Fitting an antibody to a winged-helix domain, one candidate at a time

Our target is a winged helix-turn-helix domain-containing protein from Bacteroidales, and the chain we work with may be one domain of something larger. Winged-helix folds are best known for binding DNA.

Target sequence: MDNNQISINADIVLQLMNNTPSGLTYNELKERCHLSDKDLSMAIGWLVRENKIMYLSDLDNDRLYLNVYFYF

The binder is an antibody Fv, a heavy and a light variable domain, numbered straight along each chain rather than by an antibody scheme.

Starting design: VH: EVQLVQSGAEVKKPGESLRISCKGSGYTFTNYFITWVRQMPGKGLEWMGRIDPSDSDTNYSPSFQGHVTISADKSISTAYLQWSSLKASDTAMYYCARGIGNINIWLVYWGQGTLVTVSS VL: DIQMTQSPSSLSASVGDRVTITCRASQSINGYLNWYQQKPGKAPKLLIYAAETLASGVPSRFSGSGSGTDFTLTISSLQPEDFATYYCQQDQPNTPWTFGQGTKVEIK

Computed backbone of the complex, before any changes:
């Protein structure tokens, strides 16, 4: 795994998140993206660090949500 | 209980300055954005902008960029909407609101509104 | 900018009626569509977010559906407290967020 592949995997996850405003669980992401647990976890970590996706403590803690503010 | 309490109605003349306020209580003020929404008389709703009270980071709708200033004083859990020179077209109801979180426009808590009337 | 057009602009209905309000986006907004209710002299109240998810405390007679450009708010059996103005609102990333012009639901 190199930095380029982590970025590509993050873009795949972001595209799925971008289409699902109600959020996706880890298992739902895994079913849709065909990434290993390791690769998916690294992609999620990349996106969380970039503030592009996150968990909401006031909602379902098992779901990741797209941050619509990162485009501003 | 989460509450947003806004300052009272204002009657102003064109060219005057104004700052209206929104005080949050019942939650950690710095953890959530405060959003401002305008409603002109007899019209619908308009998203104006938002502030992150923890660091004063702001975003504005393009329609409002440069026309208003959004600020906050986190020491008193208060956000502000400010005009340096009011116009008659600024006559409207102004709401502050807070979302479920800081990632979308799911505005679940609203202030009571502040009516601003600008006339000569 | 994405224009949100509601239909109808107003309607008259009786208690117990099924009411349907539509909202059309000028371009695809996927499911980034919220519905608000506003009664005269009151702040708006969030009803539906992410096209179809009921906000906490909202009665189950309210439902949302749609994706892409065409969305619907349905009130399955209109109650006296439901006479209000309803706004759709899009929060899609990469564009300014906009509200529909509103649909006023009045007593027949």
């Amino acid at each position: 795994m190199d930095n380029n592949q982590i970025s590509i995997n993050a873009d795949i996850v972001l595209q799925l998140m971008n289409n699902t405003p109600s959020g996706l669980t880890y298992n739902e992401l895994k079913e849709r993206c065909h990434l290993s647990d390791k690769d998916l976890s690294m992609a999620i970590g990349w996106l969380v660090r970039e503030n592009k996706i996150m968990y909401l403590s006031d909602l379902d803690n098992d779901r990741l949500y797209l941050n619509v503010y990162f485009y501003f | 209980e989460v509450q947003l309490v806004q300052s009272g109605a204002e009657v102003k003349k064109p060219g005057e300055s104004l700052r209206i306020s929104c005080k949050g209580s019942g939650y950690t003020f710095t953890n959530y954005f405060i959003t401002w929404v305008r409603q002109m008389p007899g019209k619908g709703l308009e998203w104006m902008g938002r502030i992150d009270p923890s660091d004063s980071d702001t975003n504005y709708s393009p329609s409002f960029q440069g026309h208003v200033t959004i600020s906050a004083d986190k020491s008193i859990s208060t956000a502000y909407l400010q005009w340096s020179s009011l116009k008659a077209s600024d006559t409207a109801m102004y709401y502050c609101a807070r979302g479920i979180g800081n990632i979308n426009i799911w505005l679940v808590y609203w202030g009571q509104g502040t009516l601003v009337t600008v006339s000569s | 900018d994405i224009q949100m057009t509601q239909s109808p602009s107003s309607l008259s209905a009786s208690v117990g009626d099924r009411v349907t309000i539509t909202c059309r986006a000028s371009q695809s907004i996927n499911g980034y569509l919220n519905w608000y209710q506003q009664k005269p002299g009151k702040a708006p109240k969030l009803l539906i977010y992410a096209a179809e998810t009921l906000a906490s405390g909202v009665p189950s007679r309210f439902s949302g559906s749609g994706s892409g450009t065409d969305f619907t708010l349905t009130i399955s059996s209109l109650q006296p407290e439901d006479f209000a103005t309803y706004y759709c609102q899009q929060d899609q990333p990469n564009t300014p967020w906009t509200f529909g012009q509103g649909t006023k639901v009045e007593i027949k």

Everything I show you, poses and binding outcomes alike, comes out of structure prediction; none of it has been measured at the bench.

In the starting pose, the antibody sits over the end of a target helix, around Asn18, and over loop residues, including the stretch from Leu66 to Phe72. Heavy Tyr32 hydrogen-bonds to the target's Asp58, and heavy Arg98 forms a salt bridge with it. Heavy Phe33 and Arg50 lie against the target's Tyr69, while heavy Ile103 sits among Met54, Leu56, Tyr65 and Asn67. On the light chain, Tyr32 reaches the backbone of Asn18, Ala50 rests on Pro21 and Ser22, and Trp97 meets Val68, Tyr69 and Phe72. So we have one acidic spot in a largely greasy, aromatic surface. What would you change first?

The first candidate puts arginine in place of heavy Ile105, tryptophan in place of light Tyr32 and glycine in place of light Asn94. Together they are predicted to be advantageous, and all three carry forward. Heavy Ile105 only grazes the target's Tyr69; Arg105 hydrogen-bonds to the backbone of Pro21 and Leu66 and lies along Val68. Light Trp32 keeps every contact Tyr32 had, and Gly94 gives up the packing on Tyr71. The new arginine bonds may help, but we can't divide the credit among three mutations.

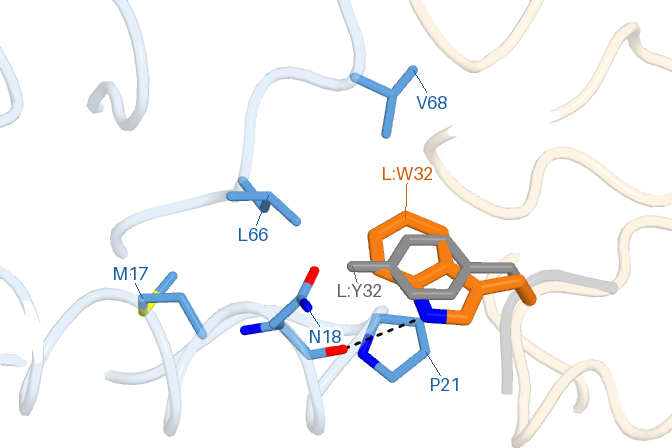
Close-up of tryptophan in place of light Tyr32, old side chain in gray and new one in orange, with the target's Met17, Asn18, Pro21, Leu66 and Val68 in blue. Throughout, dashed lines are the polar contacts of just the one model drawn; the text goes by what most predictions agree on, which may be fewer bonds.

Next, a single mutation in the second heavy loop: phenylalanine in place of heavy Arg50. It is predicted to be tolerated, with no real shift in rank, and the best design so far stays put. Arg50 has only a glancing contact with the target's Tyr69, and Phe50 packs on it more fully. Aromatic against aromatic is reasonable chemistry, yet the extra contact brings no predicted gain.

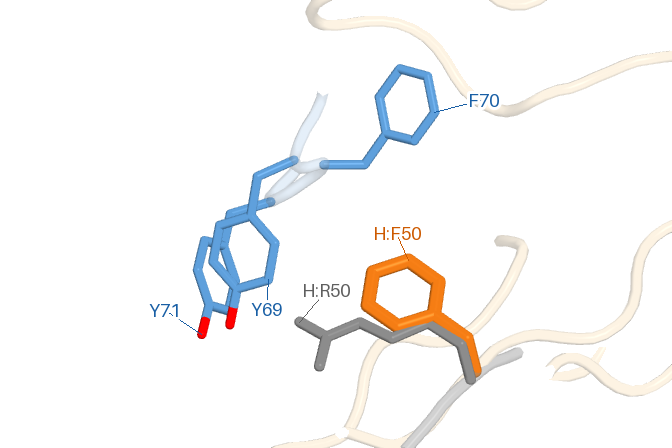
Close-up of phenylalanine in place of heavy Arg50, with the target's Tyr69, Phe70 and Tyr71.

Another candidate combines leucine in place of heavy Ile103, proline in place of light Gly31 and tyrosine in place of light Trp32. It ranks far lower and is dropped. In the best design so far, heavy Ile103 packs on Met54, Leu56 and Asn67, light Gly31 grazes Pro21, and light Trp32 holds the Asn18 backbone. The model can't settle on a pose for the variant, so there are no new contacts to read. Proline's rigidity at light 31 may be part of the trouble, but nothing here isolates it.

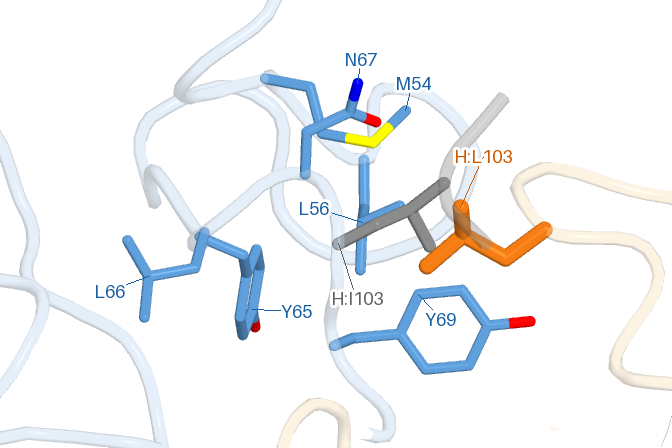
Close-up of leucine in place of heavy Ile103, with the target's Met54, Leu56, Tyr65, Leu66, Asn67 and Tyr69.

Now isoleucine in place of heavy Phe33, phenylalanine in place of light Tyr49 and aspartate in place of light Ala50. The predicted effect is strongly negative, and the best design so far is unchanged. Heavy Phe33 had packed on Tyr69, light Ala50 on Pro21 and Ser22, and light Tyr49 had only brushed Leu59. The variant's pose is uncertain. One plausible factor is a charge at light 50, where a small nonpolar side chain had been resting.

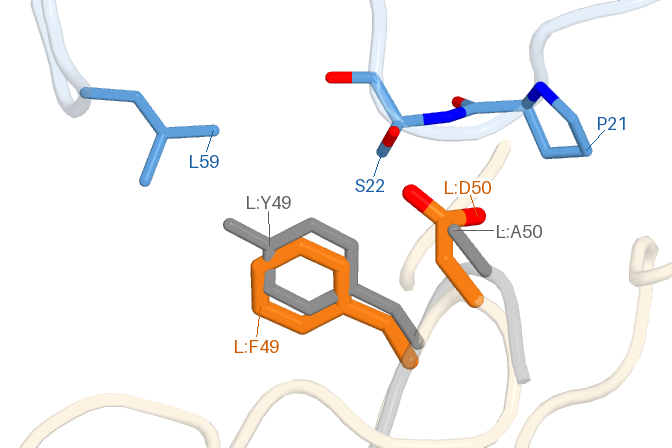
Close-up of aspartate in place of light Ala50 and phenylalanine in place of light Tyr49, with the target's Pro21, Ser22 and Leu59.

The following candidate has proline in place of heavy Ile103, serine in place of heavy Arg105 and tyrosine in place of light Gly94. It ranks lower, plainly though not drastically, and we keep what we had. Serine is too short to replace arginine's reach to the Pro21 and Leu66 backbones, which may cost something. But Ile103 and Gly94 change as well, and the variant's own contacts can't be trusted.

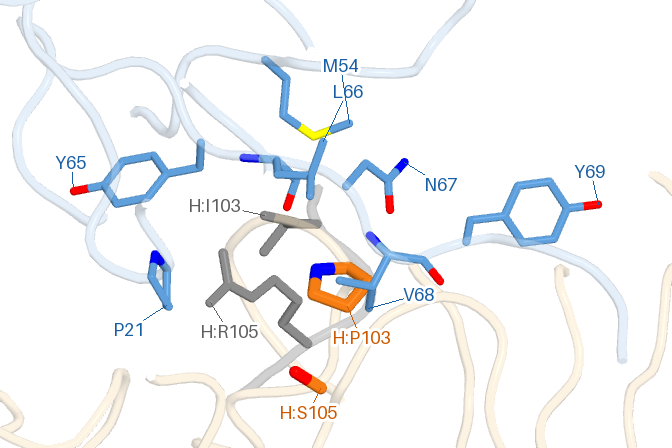
Close-up of proline in place of heavy Ile103 and serine in place of heavy Arg105, the variant laid onto the earlier design's pose, with the target's Pro21, Met54, Tyr65, Leu66, Asn67, Val68 and Tyr69.

Three heavy-chain mutations come next: leucine in place of Asn59, glutamine in place of Gly101 and phenylalanine in place of Trp106. The set is predicted to be neutral, so it isn't adopted. Leu59 gains packing on the target's Phe72. Gln101 trades a backbone hydrogen bond to Asp58 for bonds at Ser57 and packing on Leu56. Phe106 keeps Leu59 but loses Tyr65. Gains and losses may simply offset one another.

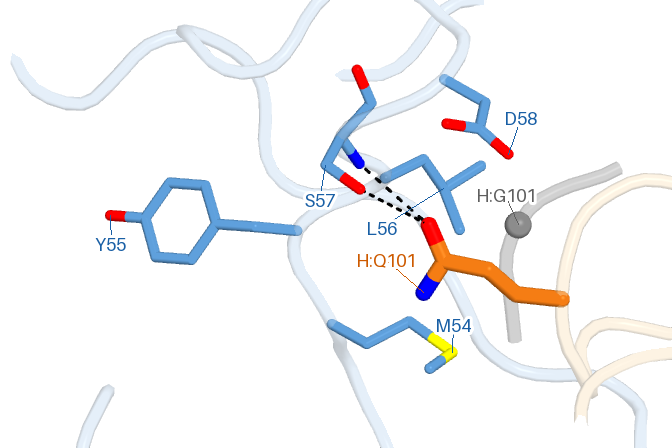
Close-up of glutamine in place of heavy Gly101, with the target's Met54, Tyr55, Leu56, Ser57 and Asp58.

Consider aspartate in place of heavy Asn104, histidine in place of heavy Tyr109 and methionine in place of light Ala50. This trio is predicted to be severely damaging, and it goes no further. Heavy Asn104 only skims Val68, and heavy Tyr109 has no steady contact with the target. Light Ala50 is the one with a real footing, on Pro21 and Ser22. Methionine's bulk may not fit there, though with no dependable pose that stays a guess.

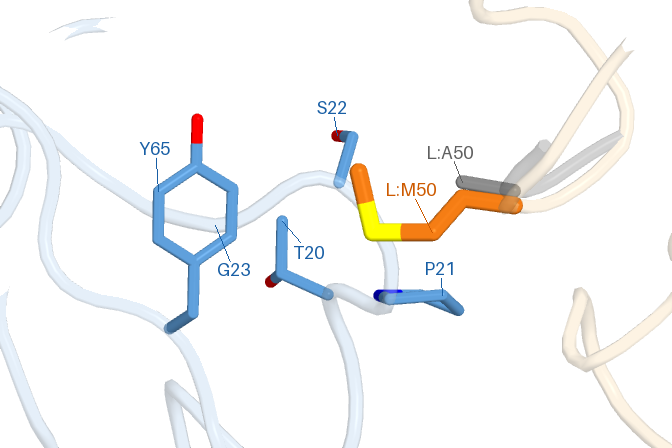
Close-up of methionine in place of light Ala50, the variant laid onto the earlier design's pose, with the target's Thr20, Pro21, Ser22, Gly23 and Tyr65.

Here is a mutation on its own again: tryptophan in place of heavy Phe33. Predicted affinity increases, and Trp33 joins the best design so far. Phe33 had packed on Tyr69; Trp33 packs on Val68 and Phe70 instead. Around it, heavy Asn59 picks up a hydrogen bond to the Phe72 backbone, and Arg105 swaps its Pro21 bond for one at Asn67. A larger aromatic probably suits this greasy stretch, and this time the gain belongs to one mutation.

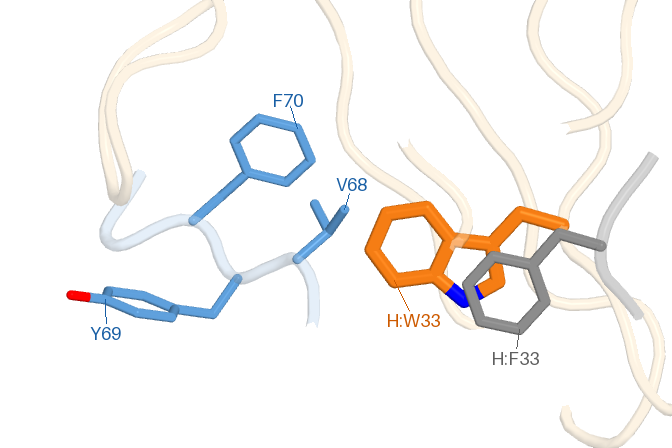
Close-up of tryptophan in place of heavy Phe33, with the target's Val68, Tyr69 and Phe70.

The light chain then takes serine in place of Tyr49, lysine in place of Ala50 and glycine in place of Pro96. Predicted affinity decreases sharply, and the set is discarded. All three positions had been packing: Tyr49 on Leu59, Ala50 on Pro21 and Ser22, Pro96 on Phe72. Serine and glycine offer less nonpolar surface, which may contribute, but the unsettled pose hides which change matters most.

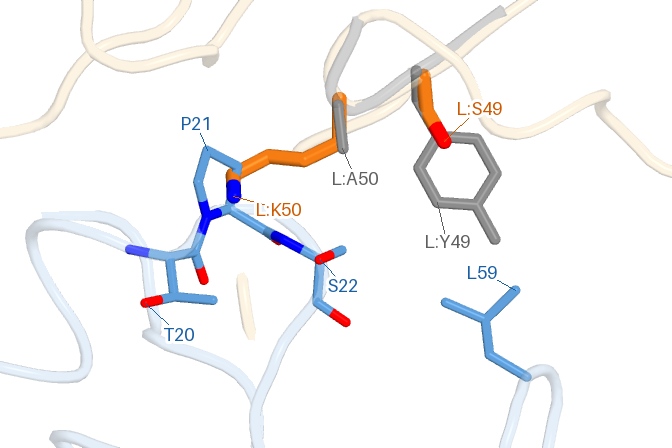
Close-up of lysine in place of light Ala50 and serine in place of light Tyr49, the variant laid onto the earlier design's pose, with the target's Thr20, Pro21, Ser22 and Leu59.

What about phenylalanine back in place of heavy Trp33, glutamate in place of heavy Gly101 and methionine in place of light Asp91? This one is predicted to be heavily damaging, and Trp33 stays. Reverting Trp33 should cost something, given the previous single swap. Glutamate also brings negative charge close to the target's Asp58, where repulsion is a fair suspicion. Light Asp91 had no steady contact to lose.

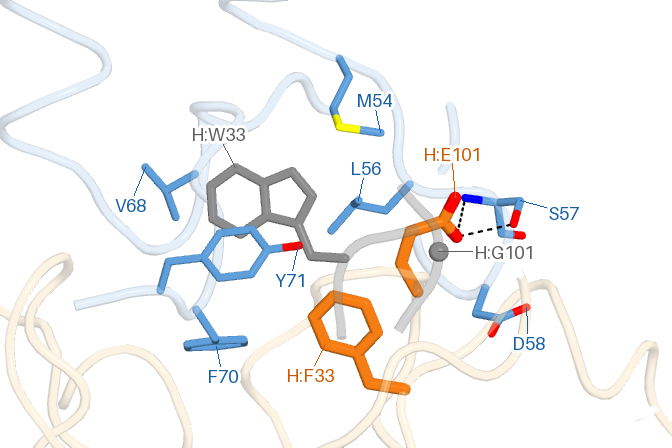
Close-up of glutamate in place of heavy Gly101 and phenylalanine in place of heavy Trp33, with the target's Met54, Leu56, Ser57, Asp58, Val68, Phe70 and Tyr71.

Lysine in place of heavy Asn102, lysine in place of light Gly31 and phenylalanine in place of light Pro93 make up the next candidate. It ranks far lower than the best design so far, which stands. Heavy Asn102 had packed on Met54, and light Pro93 on Leu66 and Tyr69. Phenylalanine is bulkier than proline and may crowd that spot, but without a firm pose the cause is open.

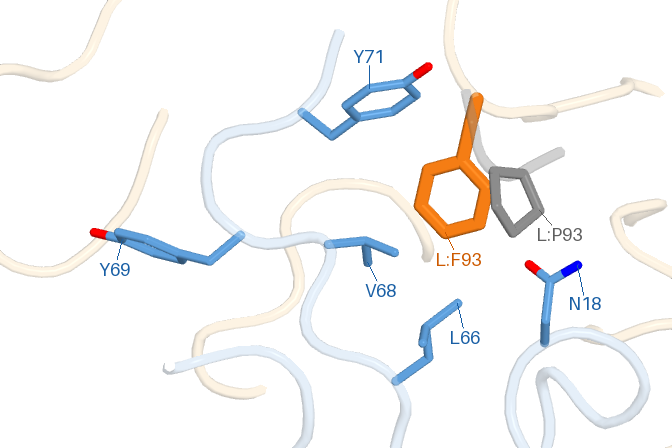
Close-up of phenylalanine in place of light Pro93, with the target's Asn18, Leu66, Val68, Tyr69 and Tyr71.

Staying on the light chain, we have lysine in place of Asn30, alanine in place of Gly31 and methionine in place of Ala50. The predicted effect is again strongly negative, and nothing carries over. Asn30 had hydrogen-bonded to the target's Asn19, and Ala50 had kept its place on Pro21 and Ser22. Methionine's size at 50 is again a possible culprit, unproven in this company.

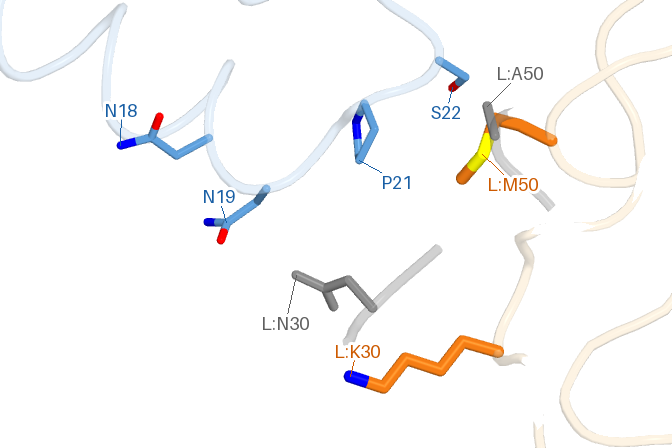
Close-up of methionine in place of light Ala50 and lysine in place of light Asn30, with the target's Asn18, Asn19, Pro21 and Ser22.

Now methionine in place of heavy Ile100, serine in place of heavy Asn102 and isoleucine in place of light Thr53. Together they are predicted to be strongly advantageous, and all three are kept. Met100 still packs on Leu59, while Ser102 hydrogen-bonds to Asp58 through both backbone and side chain, where Asn102 had packed on Met54. Heavy Tyr32 also bonds to Asp58 now, and light Ile53 just touches Ser22. Some bonds elsewhere disappear, from heavy Asn59 and Arg105. The small polar serine beside an acidic residue is an attractive explanation, but the three arrived together.

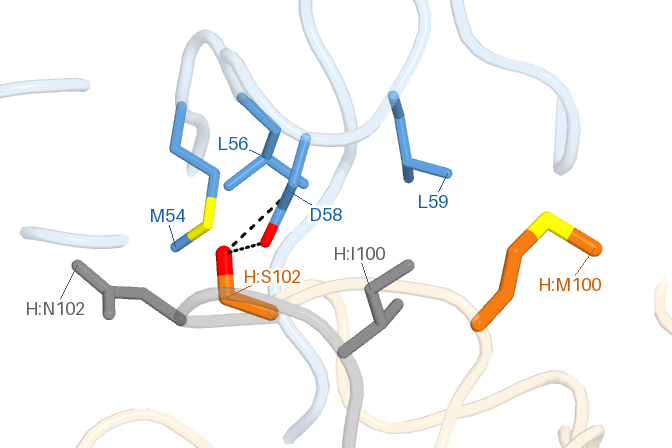
Close-up of serine in place of heavy Asn102 and methionine in place of heavy Ile100, with the target's Met54, Leu56, Asp58 and Leu59.

Try lysine in place of heavy Arg105, aspartate in place of light Gly94 and alanine in place of light Pro96. It is predicted to be badly damaging, and the best design so far holds. Lys105 still packs on Val68 but loses the hydrogen bond to the Leu66 backbone. Asp94 keeps its backbone pairing with Tyr69 and loses that with Tyr71. Ala96 still packs on Phe72. Those losses look modest beside so large a drop, so the contacts explain it only in part.

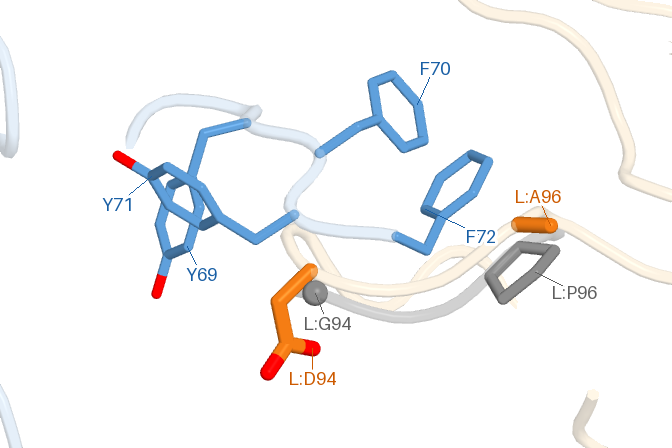
Close-up of aspartate in place of light Gly94 and alanine in place of light Pro96, with the target's Tyr69, Phe70, Tyr71 and Phe72.

Light Ala50 comes up once more, this time alone, with proline in its place. By itself the mutation ranks far lower, and alanine remains. Pro50 still packs on Pro21 and Ser22, so the local contacts don't account for the fall. Across the interface, heavy Trp33 leaves Val68 and Phe70 for Phe72. Proline's rigidity may be to blame, but the contacts can't confirm that.

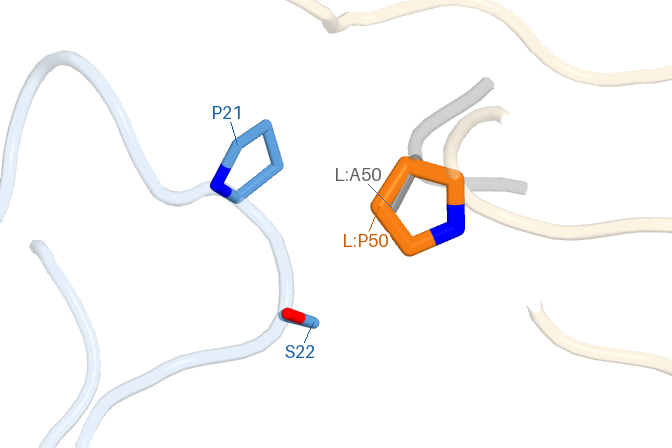
Close-up of proline in place of light Ala50, with the target's Pro21 and Ser22.

And aspartate in place of heavy Ser54, also alone. It is predicted to be tolerated, making no real difference, so serine stays. Neither side chain has a steady contact with the target, which fits the flat result.

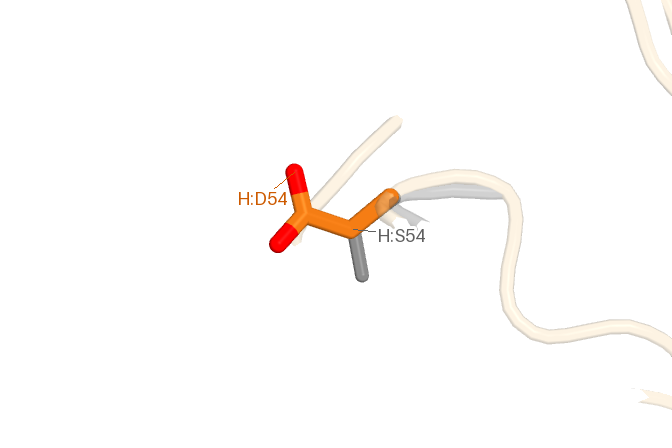
Close-up of aspartate in place of heavy Ser54, with no target residue close enough to be drawn.

So the best design overall is the one carrying heavy Trp33, Met100, Ser102 and Arg105 with light Trp32, Ile53 and Gly94. It is predicted to rank far above the starting design.

Final design: VH: EVQLVQSGAEVKKPGESLRISCKGSGYTFTNYWITWVRQMPGKGLEWMGRIDPSDSDTNYSPSFQGHVTISADKSISTAYLQWSSLKASDTAMYYCARGMGSINRWLVYWGQGTLVTVSS VL: DIQMTQSPSSLSASVGDRVTITCRASQSINGWLNWYQQKPGKAPKLLIYAAEILASGVPSRFSGSGSGTDFTLTISSLQPEDFATYYCQQDQPGTPWTFGQGTKVEIK

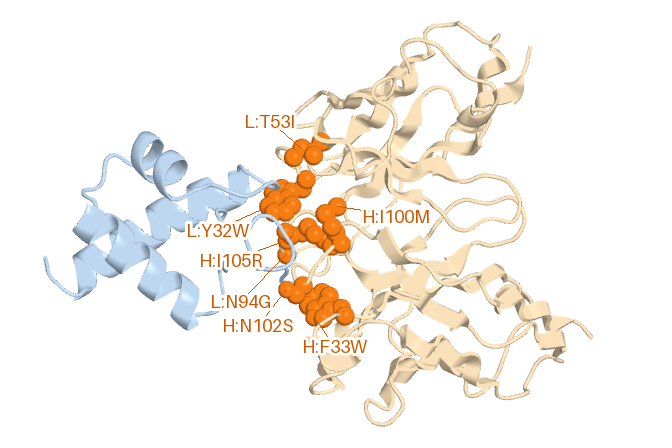
The whole final complex, target in pale blue and binder in pale orange, with the side chains that differ from the start shown as orange spheres.

What does this target want from a binder? The predictions favor a large aromatic at heavy 33, against Val68 and Phe70; tryptophan over phenylalanine there is the clearest lesson, because it was tested alone. They also favor leaving light Ala50 small and uncharged beside Pro21 and Ser22. Proline fails there by itself, and aspartate, lysine and methionine all appear in candidates that fall badly, though never alone.

Around Asp58, the modelled interface prefers hydrogen-bonding partners such as heavy Tyr32 and Ser102, and adding negative charge nearby looks unwise. At heavy 105, arginine is the favored choice, with its long reach to the Leu66 backbone; serine and lysine both sit in losing sets. Heavy Ile103, light Trp32, light Gly94 and light Pro96 are best left as they are, with the caution that their replacements were only tested in company.

Finally, there is room to move at heavy 50 and heavy 54, where single swaps change little, but little predicted benefit in doing so. Extra contact alone doesn't guarantee a better rank.